Q: What surface does this minibinder cover on its target, a DUF2336 domain-containing protein from Nonomuraea?

Target: MAVPVSPARVAAWLDNLMGSDWDSVRALSEAIRGDNGGQGPSHQTLMNLLDPTRTTRVEEHTITAIAGFFRQDPVSVERALGIALSPTSQVVLQVNRIEGLRELAILAAQLPACQLLEIQEKIRQAVANGPVQEPAPPTVMPRDSA

Starting binder: MSKKELKHEQYVKFMKEDIVADLKITVKNVDPSVFTDEMIDKFIDNQMAYNAKLWGLEDAPEYEEIYKFAKELFLKLLKEKQ

Here is the predicted structure of the unmutated complex.
Amino acid sequence: MAVPVSPARVAAWLDNLMGSDWDSVRALSEAIRGDNGGQGPSHQTLMNLLDPTRTTRVEEHTITAIAGFFRQDPVSVERALGIALSPTSQVVLQVNRIEGLRELAILAAQLPACQLLEIQEKIRQAVANGPVQEPAPPTVMPRDSA
Amino acid sequence: MSKKELKHEQYVKFMKEDIVADLKITVKNVDPSVFTDEMIDKFIDNQMAYNAKLWGLEDAPEYEEIYKFAKELFLKLLKEKQ
């Protein structure tokens, strides 16, 4: 499936990932393919992506191969490319507002939607039932002792 | 302006765009009354850290200006929803 992208964002995203470590598009294409079972973008595809005026659509498998090679999580890639947020990404953003769950949300974004829904229900249950480990309220309230 | 400075400026622009999108979608999808002052600060801190890392801007001189912009925008959006 091809997704709409901003050509300027795609070029900046790939250029930022390449940094100073990758100065050959052909070498990068070969490395990505080596990491991805022989599958991945050609050097010409990478050259086109780096042109900030050219690429308005990218195949999902191309994005996935590049992101996998550079160890980028899917939510980070969607944000960098300015892609419309999937339901999975929306869940991650909503969970990100809760202290301490950002890392979990990033991991969860790598899961199929059906597994995410199961995890959401488990988290909902835990929040309703488990986060309070305070002692039961005392029968006698503490005195106001300023 | 050097090519490096133009590239940096572009990344700052993208970081700001990303933060604006995150703030708007959050306000659209969440009851504003759940945001205490502390939760607002933590939320903006998390958005800054996440979006700065995407573009390598964790140590950028613009970081504090972007933070202030993001917090002011978020407070404005929350108030408009109420």
């Amino acid at each position: 499936m091809a997704v709409p992208v901003s050509p300027a964002r795609v070029a900046a995203w790939l250029d930022n990932l390449m940094g100073s470590d990758w100065d050959s598009v052909r070498a990068l294409s070969e490395a990505i393919r080596g990491d991805n079972g022989g599958q991945g973008p050609s050097h010409q595809t990478l050259m086109n992506l780096l042109d900030p005026t050219r690429t308005t659509r990218v195949e999902e498998h191309t994005i996935t191969a590049i992101a996998g090679f550079f160890r980028q999580d899917p939510v980070s890639v969607e944000r960098a490319l300015g892609i419309a947020l999937s339901p999975t990404s929306q869940v991650v953003l909503q969970v990100n507002r809760i202290e301490g769950l950002r890392e979990l949300a990033i991991l969860a974004a790598q899961l199929p939607a059906c597994q995410l829904l199961e995890i959401q229900e488990k988290i909902r249950q835990a929040v309703a039932n488990g986060p309070v480990q305070e002692p039961a309220p005392p029968t006698v309230m503490p005195r106001d002792s300023a | 302006m050097s090519k490096k400075e133009l590239k940096h400026e572009q990344y700052v622009k993208f970081m700001k765009e990303d933060i604006v999108a995150d703030l708007k979608i959050t306000v659209k999808n969440v009851d504003p009354s759940v945001f205490t002052d502390e939760m607002i600060d933590k939320f903006i801190d998390n958005q800054m850290a996440y979006n700065a890392k995407l573009w390598g801007l964790e140590d950028a001189p613009e970081y504090e200006e972007i933070y202030k912009f993001a917090k002011e925008l978020f407070l404005k959006l929350l108030k408009e929803k109420q």

A: Its first two helices cover a mostly helical patch, including the target's small A8, A12 and A80 and charged R9, D15 and R79. Every structure here, and every gain, loss or tie, is computed rather than measured.

Q: How does the first trial, L6->K + Y50->D, fare against the start?

A: Far better, by prediction, and it becomes the working design. In helix 2, Y50 hydrogen-bonds to target S76 and rests against R79, whereas D50 forms a salt bridge with target R97. The binder shifts, its D22 reaching target L93 and R97 and its N29 reaching target Q90. Position 6 makes no lasting contact, so the new charge pairing is the likelier cause, though neither mutation is tested alone.

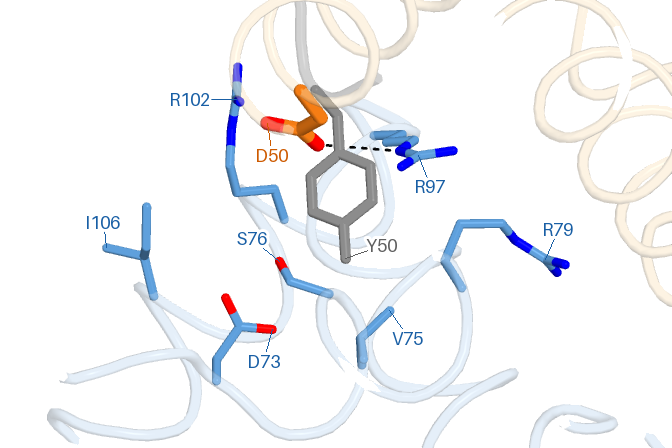
Y50->D, with the old side chain gray, the new one orange, and target residues including S76, R79 and R97 blue. Only one of the repeated predictions is pictured each time, with dashes for its possible hydrogen bonds; the discussion ignores those that don't recur across predictions.

Q: Would you expect K42->S to help engagement?

A: No, it should hinder it severely. K42, in helix 2, forms a salt bridge with target E99. Serine lacks both the reach and the charge, which may be why no reliable complex emerges.

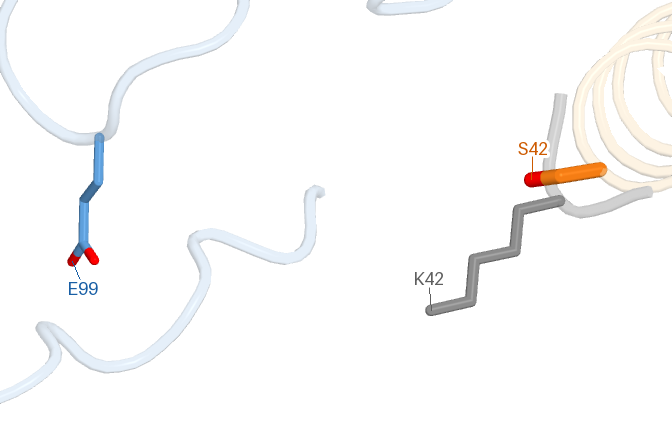
K42->S beside target E99.

Q: Would E17->H + L54->A change binding?

A: Yes, it is predicted to be far weaker, with no dependable placement. Binder E17 pairs with target R9, while binder L54 lies against target S76, R79 and A80. Losing either the charge or the nonpolar bulk could be responsible.

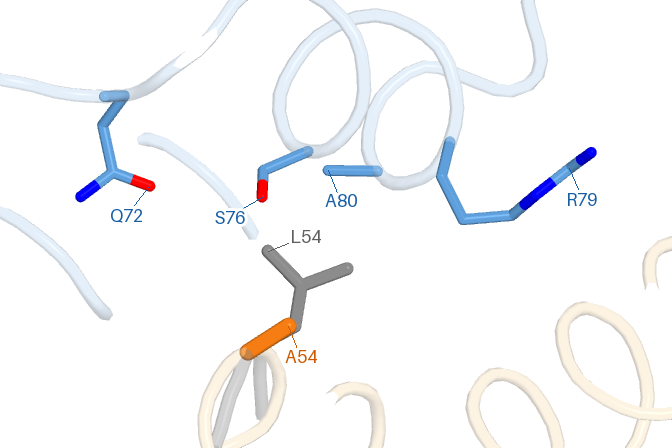
L54->A overlaid on the earlier pose, with target S76, R79 and A80.

Q: How does D22->S fare?

A: Far worse, with no clear docking predicted. From helix 1, D22 bridges target R79 and R97 and touches L93. A neutral serine probably cannot hold those arginines.

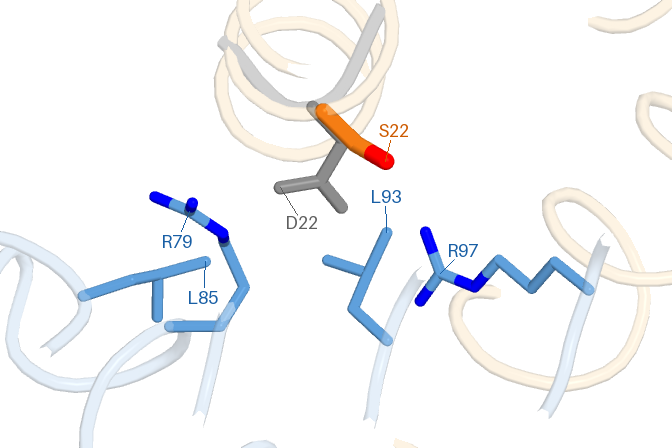
D22->S overlaid on the earlier pose, with target R79, L93 and R97.

Q: Should L23->H help?

A: Yes, it should, and the working design takes it on. Neither side chain at this helix 1 position touches the target consistently, so the contacts do not explain the gain.

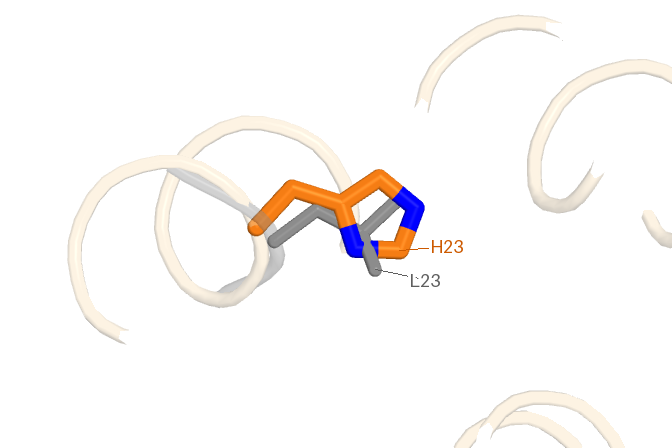
L23->H, with no target residue close enough to draw.

Q: Would K7->H + F14->K bind any differently?

A: Much more weakly, in the prediction, and without a settled position. In helix 1, K7 pairs with target D15, and F14 covers target A8 and R9. The mutations remove a salt bridge and put positive charge near an arginine, and either could hurt.

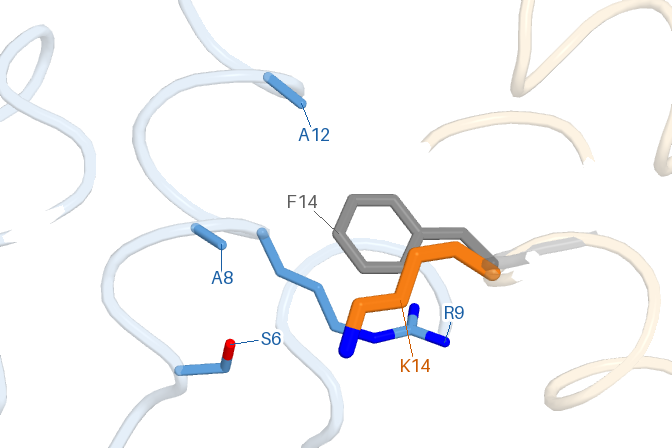
F14->K overlaid on the earlier pose, with target A8, R9 and A12.

Q: How does Y11->R + I44->M compare?

A: It is predicted to fare better, and both mutations carry forward. In helix 1, Y11 touches target A12 and N16, while R11 keeps only N16. Position 44, in helix 2, has no stable contact either way. Binder K7 now nestles against target D15, and binder W55 against target R9 and W13. Meanwhile, binder F14 loses its backbone hydrogen bond to target R9, and binder I25 leaves target L85. This trial alone cannot divide the credit.

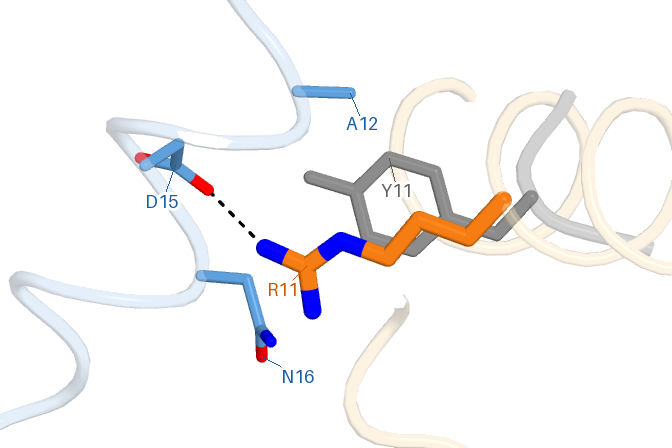
Y11->R with target A12, D15 and N16.

Q: Would Q47->A + L54->I aid engagement?

A: No, it should greatly hinder it, leaving no convincing complex. In helix 2, Q47 leans on target R97, and L54 on target S76 and R79, with a backbone hydrogen bond to N16. Alanine shortens one side chain and isoleucine branches the other nearer the backbone, perhaps spoiling the fit.

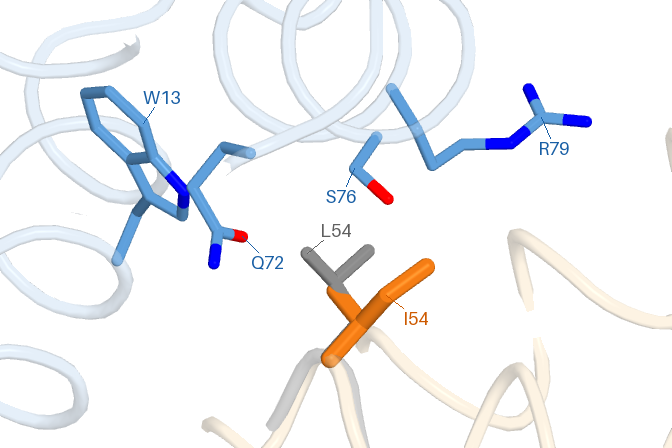
L54->I overlaid on the earlier pose, with target W13, S76 and R79.

Q: Does D22->G + I25->Y alter binding?

A: Yes, modelled binding is far weaker. Binder D22's salt bridges to target R79 and R97 vanish, as do binder I25's contacts with target Q90 and Q94, and neither replacement finds a lasting partner. The binder shifts, drawing its V30, F35 and F43 off target I98.

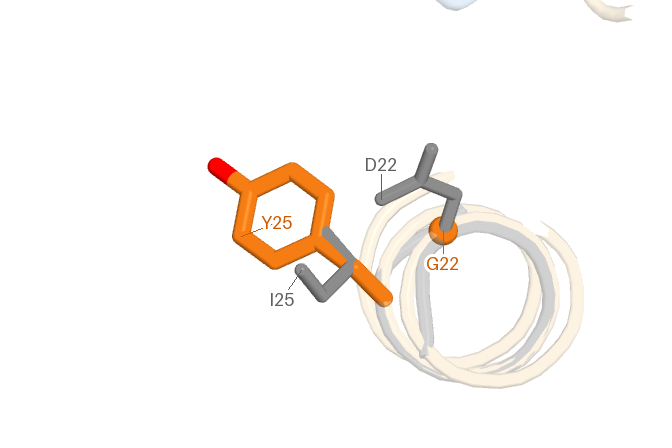
D22->G + I25->Y, with the old binder overlaid on the new pose and no target residue near enough to draw.

Q: How does E17->M + G56->S do?

A: Far worse, with no trustworthy arrangement predicted. Methionine cannot replace E17's salt bridge to target R9. Binder G56 only grazes target N16, but its loop may need glycine's flexibility.

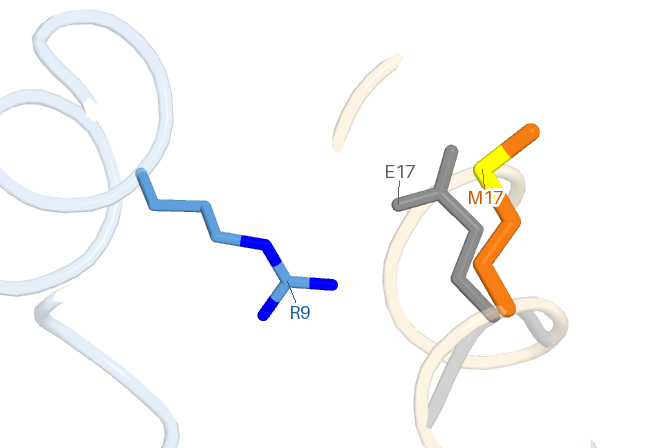
E17->M overlaid on the earlier pose, with target R9.

Q: Would you expect K53->I to help?

A: No, engagement should suffer badly, and the binder's placement becomes uncertain. K53, in helix 2, merely brushes target N16, so its contacts do not account for so large a loss.

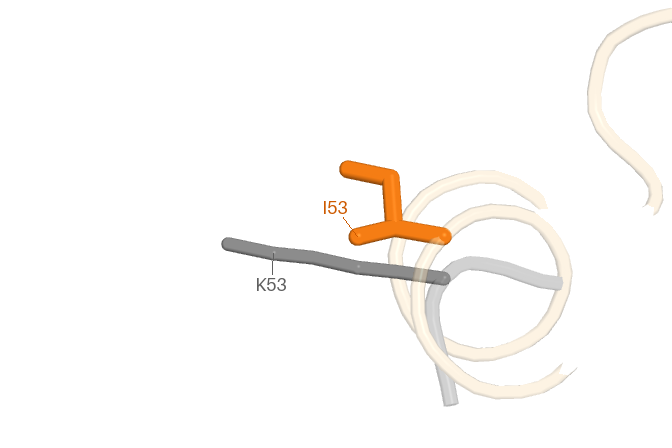
K53->I overlaid on the earlier pose, with no target residue near enough to draw.

Q: Would the reversal R11->Y make a difference?

A: Yes, predicted binding is weaker. Tyrosine touches target A12 instead of N16, and binder I25 regains target L85, but binder K7 and W55 lose their close fit against target D15 and R9, respectively. This isolates a benefit of arginine, possibly through how it seats neighboring residues.

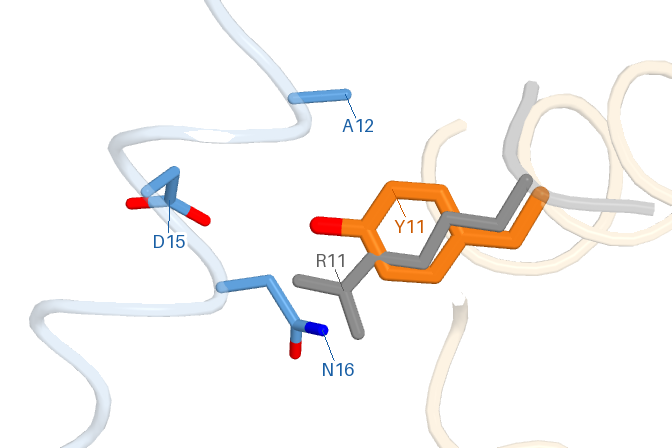
R11->Y with target A12, D15 and N16.

Q: How does M39->K + F43->L fare?

A: About equally, by prediction, so the working design stays. In helix 2, M39 only skims the target around I98, and K39 makes no regular contact. L43 keeps F43's contact with target R97 but loses I98, while binder I25 settles against target Q94, perhaps compensating.

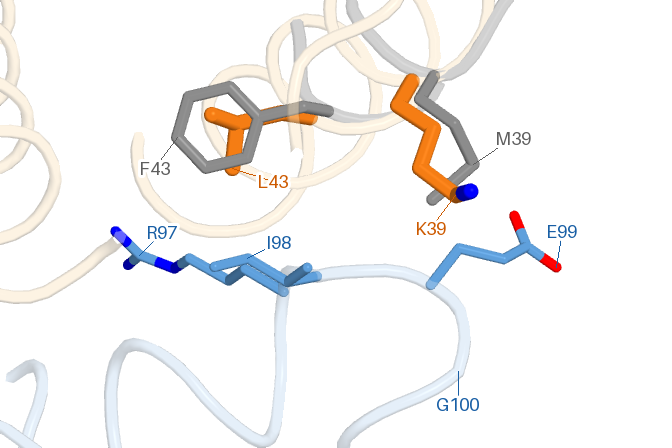
M39->K + F43->L with target R97, I98, E99 and G100.

Q: Should K7->P help the binder engage?

A: No, it should be a major hindrance, with no reliable docking. Proline gives up the salt bridge to target D15 and may also distort helix 1.

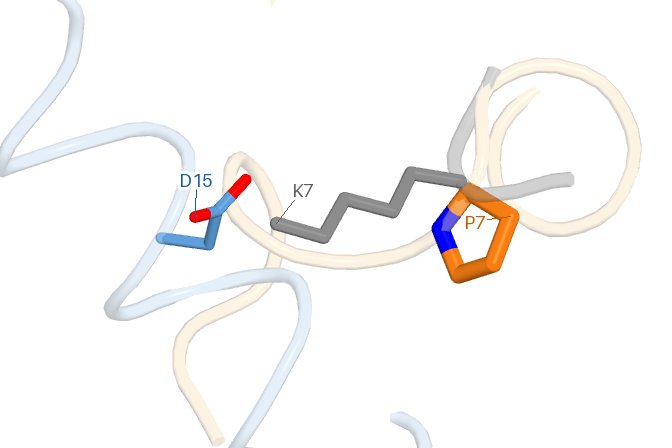
K7->P overlaid on the earlier pose, with target D15.

Q: Would D18->W + F43->W bind differently?

A: Yes, far more weakly in the prediction, which finds no definite complex. Binder D18 pairs with target R9 and touches R79, and binder F43 lies against target R97 and I98. Tryptophan removes the charge at one site and could crowd either.

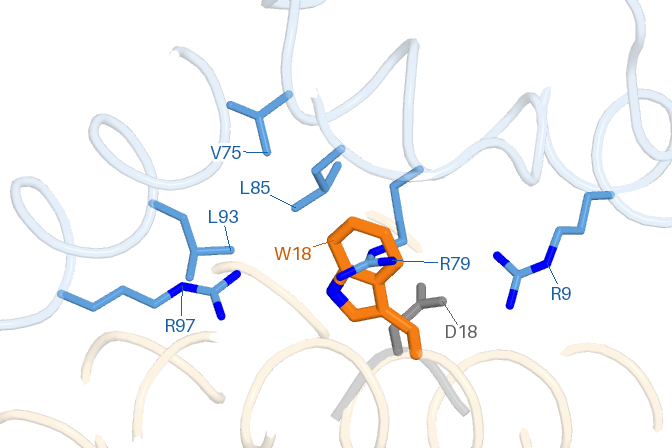
D18->W overlaid on the earlier pose, with target residues including R9 and R79.

Q: How does D31->E + K42->E compare?

A: It is computed to fare far worse. Binder loop position 31 has no persistent contact either way. E42 touches target I98 instead of E99, plausibly because like charges repel. Binder M39 gains contact with target I98 as binder V30 loses it, and binder W55 leaves target W13.

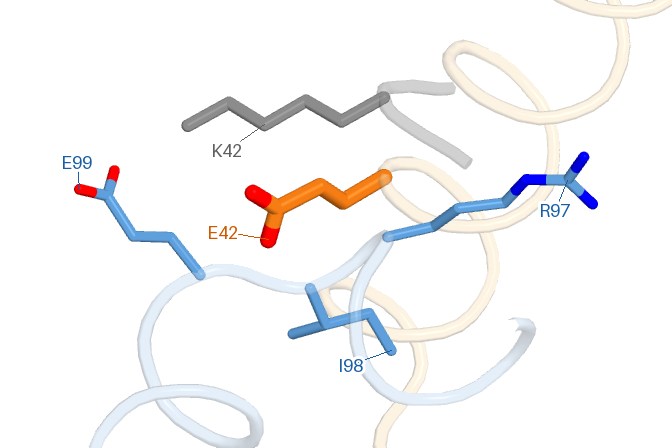
K42->E with target R97, I98 and E99.

Q: Would N46->L help?

A: No, it should hinder engagement sharply, leaving no credible placement. N46, in helix 2, rests on target R97 and hydrogen-bonds to its backbone. Leucine is similar in size but cannot make that bond, suggesting that the polar group matters.

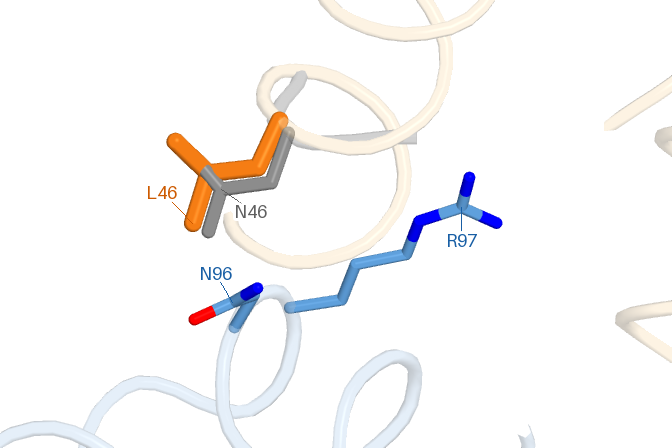
N46->L overlaid on the earlier pose, with target N96 and R97.

Q: Does I25->R + Q47->E change binding?

A: Yes, it is expected to weaken, although E47 adds a salt bridge to target R97 and binder N51 a hydrogen bond to target R79. R25 still touches target Q90 but loses the backbone hydrogen bond to Q94. That loss, or positive charge near the target's arginines, may outweigh the additions.

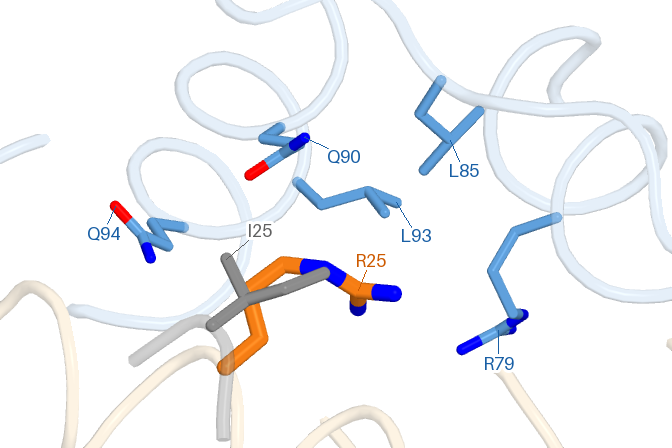
I25->R with target residues including R79, Q90 and Q94.

Q: How does K7->H + K42->N fare?

A: Worse, in a different predicted pose. H7 trades the salt bridge with target D15 for a hydrogen bond and also reaches target A11 and L50. N42 leaves target E99 and only grazes Q110. The new contacts apparently do not make up for the lysines.

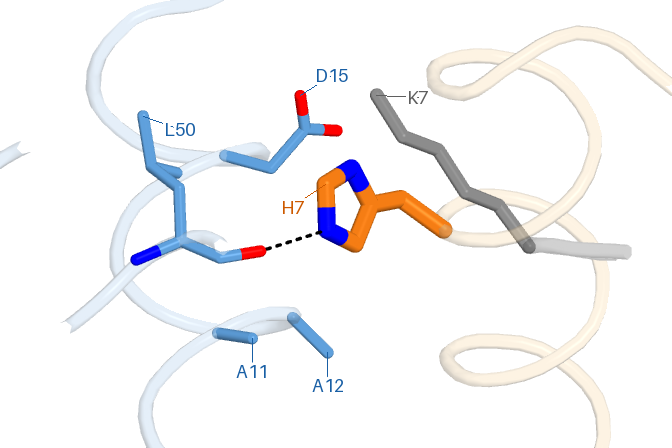
K7->H with target A11, A12, D15 and L50.

Q: Which design is best overall?

A: The one carrying L6->K + Y11->R + L23->H + I44->M + Y50->D, predicted to be far better than the start, with a confidently modelled interface.

Final binder: MSKKEKKHEQRVKFMKEDIVADHKITVKNVDPSVFTDEMIDKFMDNQMADNAKLWGLEDAPEYEEIYKFAKELFLKLLKEKQ

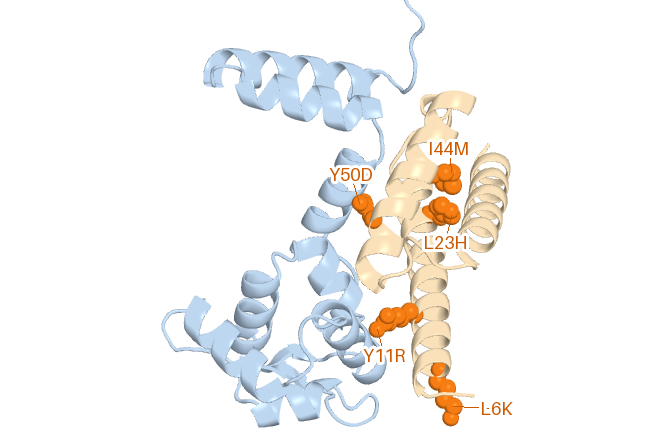
The final complex, with the target pale blue, the binder pale orange and side chains that differ from the start as orange spheres.

Q: What does this target want from a binder?

A: The predictions favor acidic side chains facing its arginines: binder E17 and D18 at target R9, binder D22 between target R79 and R97, and binder D50 at target R97. They favor lysines at binder positions 7 and 42, facing target D15 and E99, and arginine over tyrosine at position 11. Binder N46 supplies a hydrogen bond to the target backbone.

Nonpolar side chains complete the fit. Binder F14, L54 and W55 cover the helical patch, binder I25 meets target Q90, and binder V30, F35 and F43 surround target I98, with leucine apparently tolerated at 43.

The predictions argue against neutralizing or reversing the paired charges, and against proline at 7, leucine at 46 or isoleucine at 53. Reshaping binder L54 or introducing tryptophan at 18 and 43 also looks risky, though that evidence comes only from paired mutations.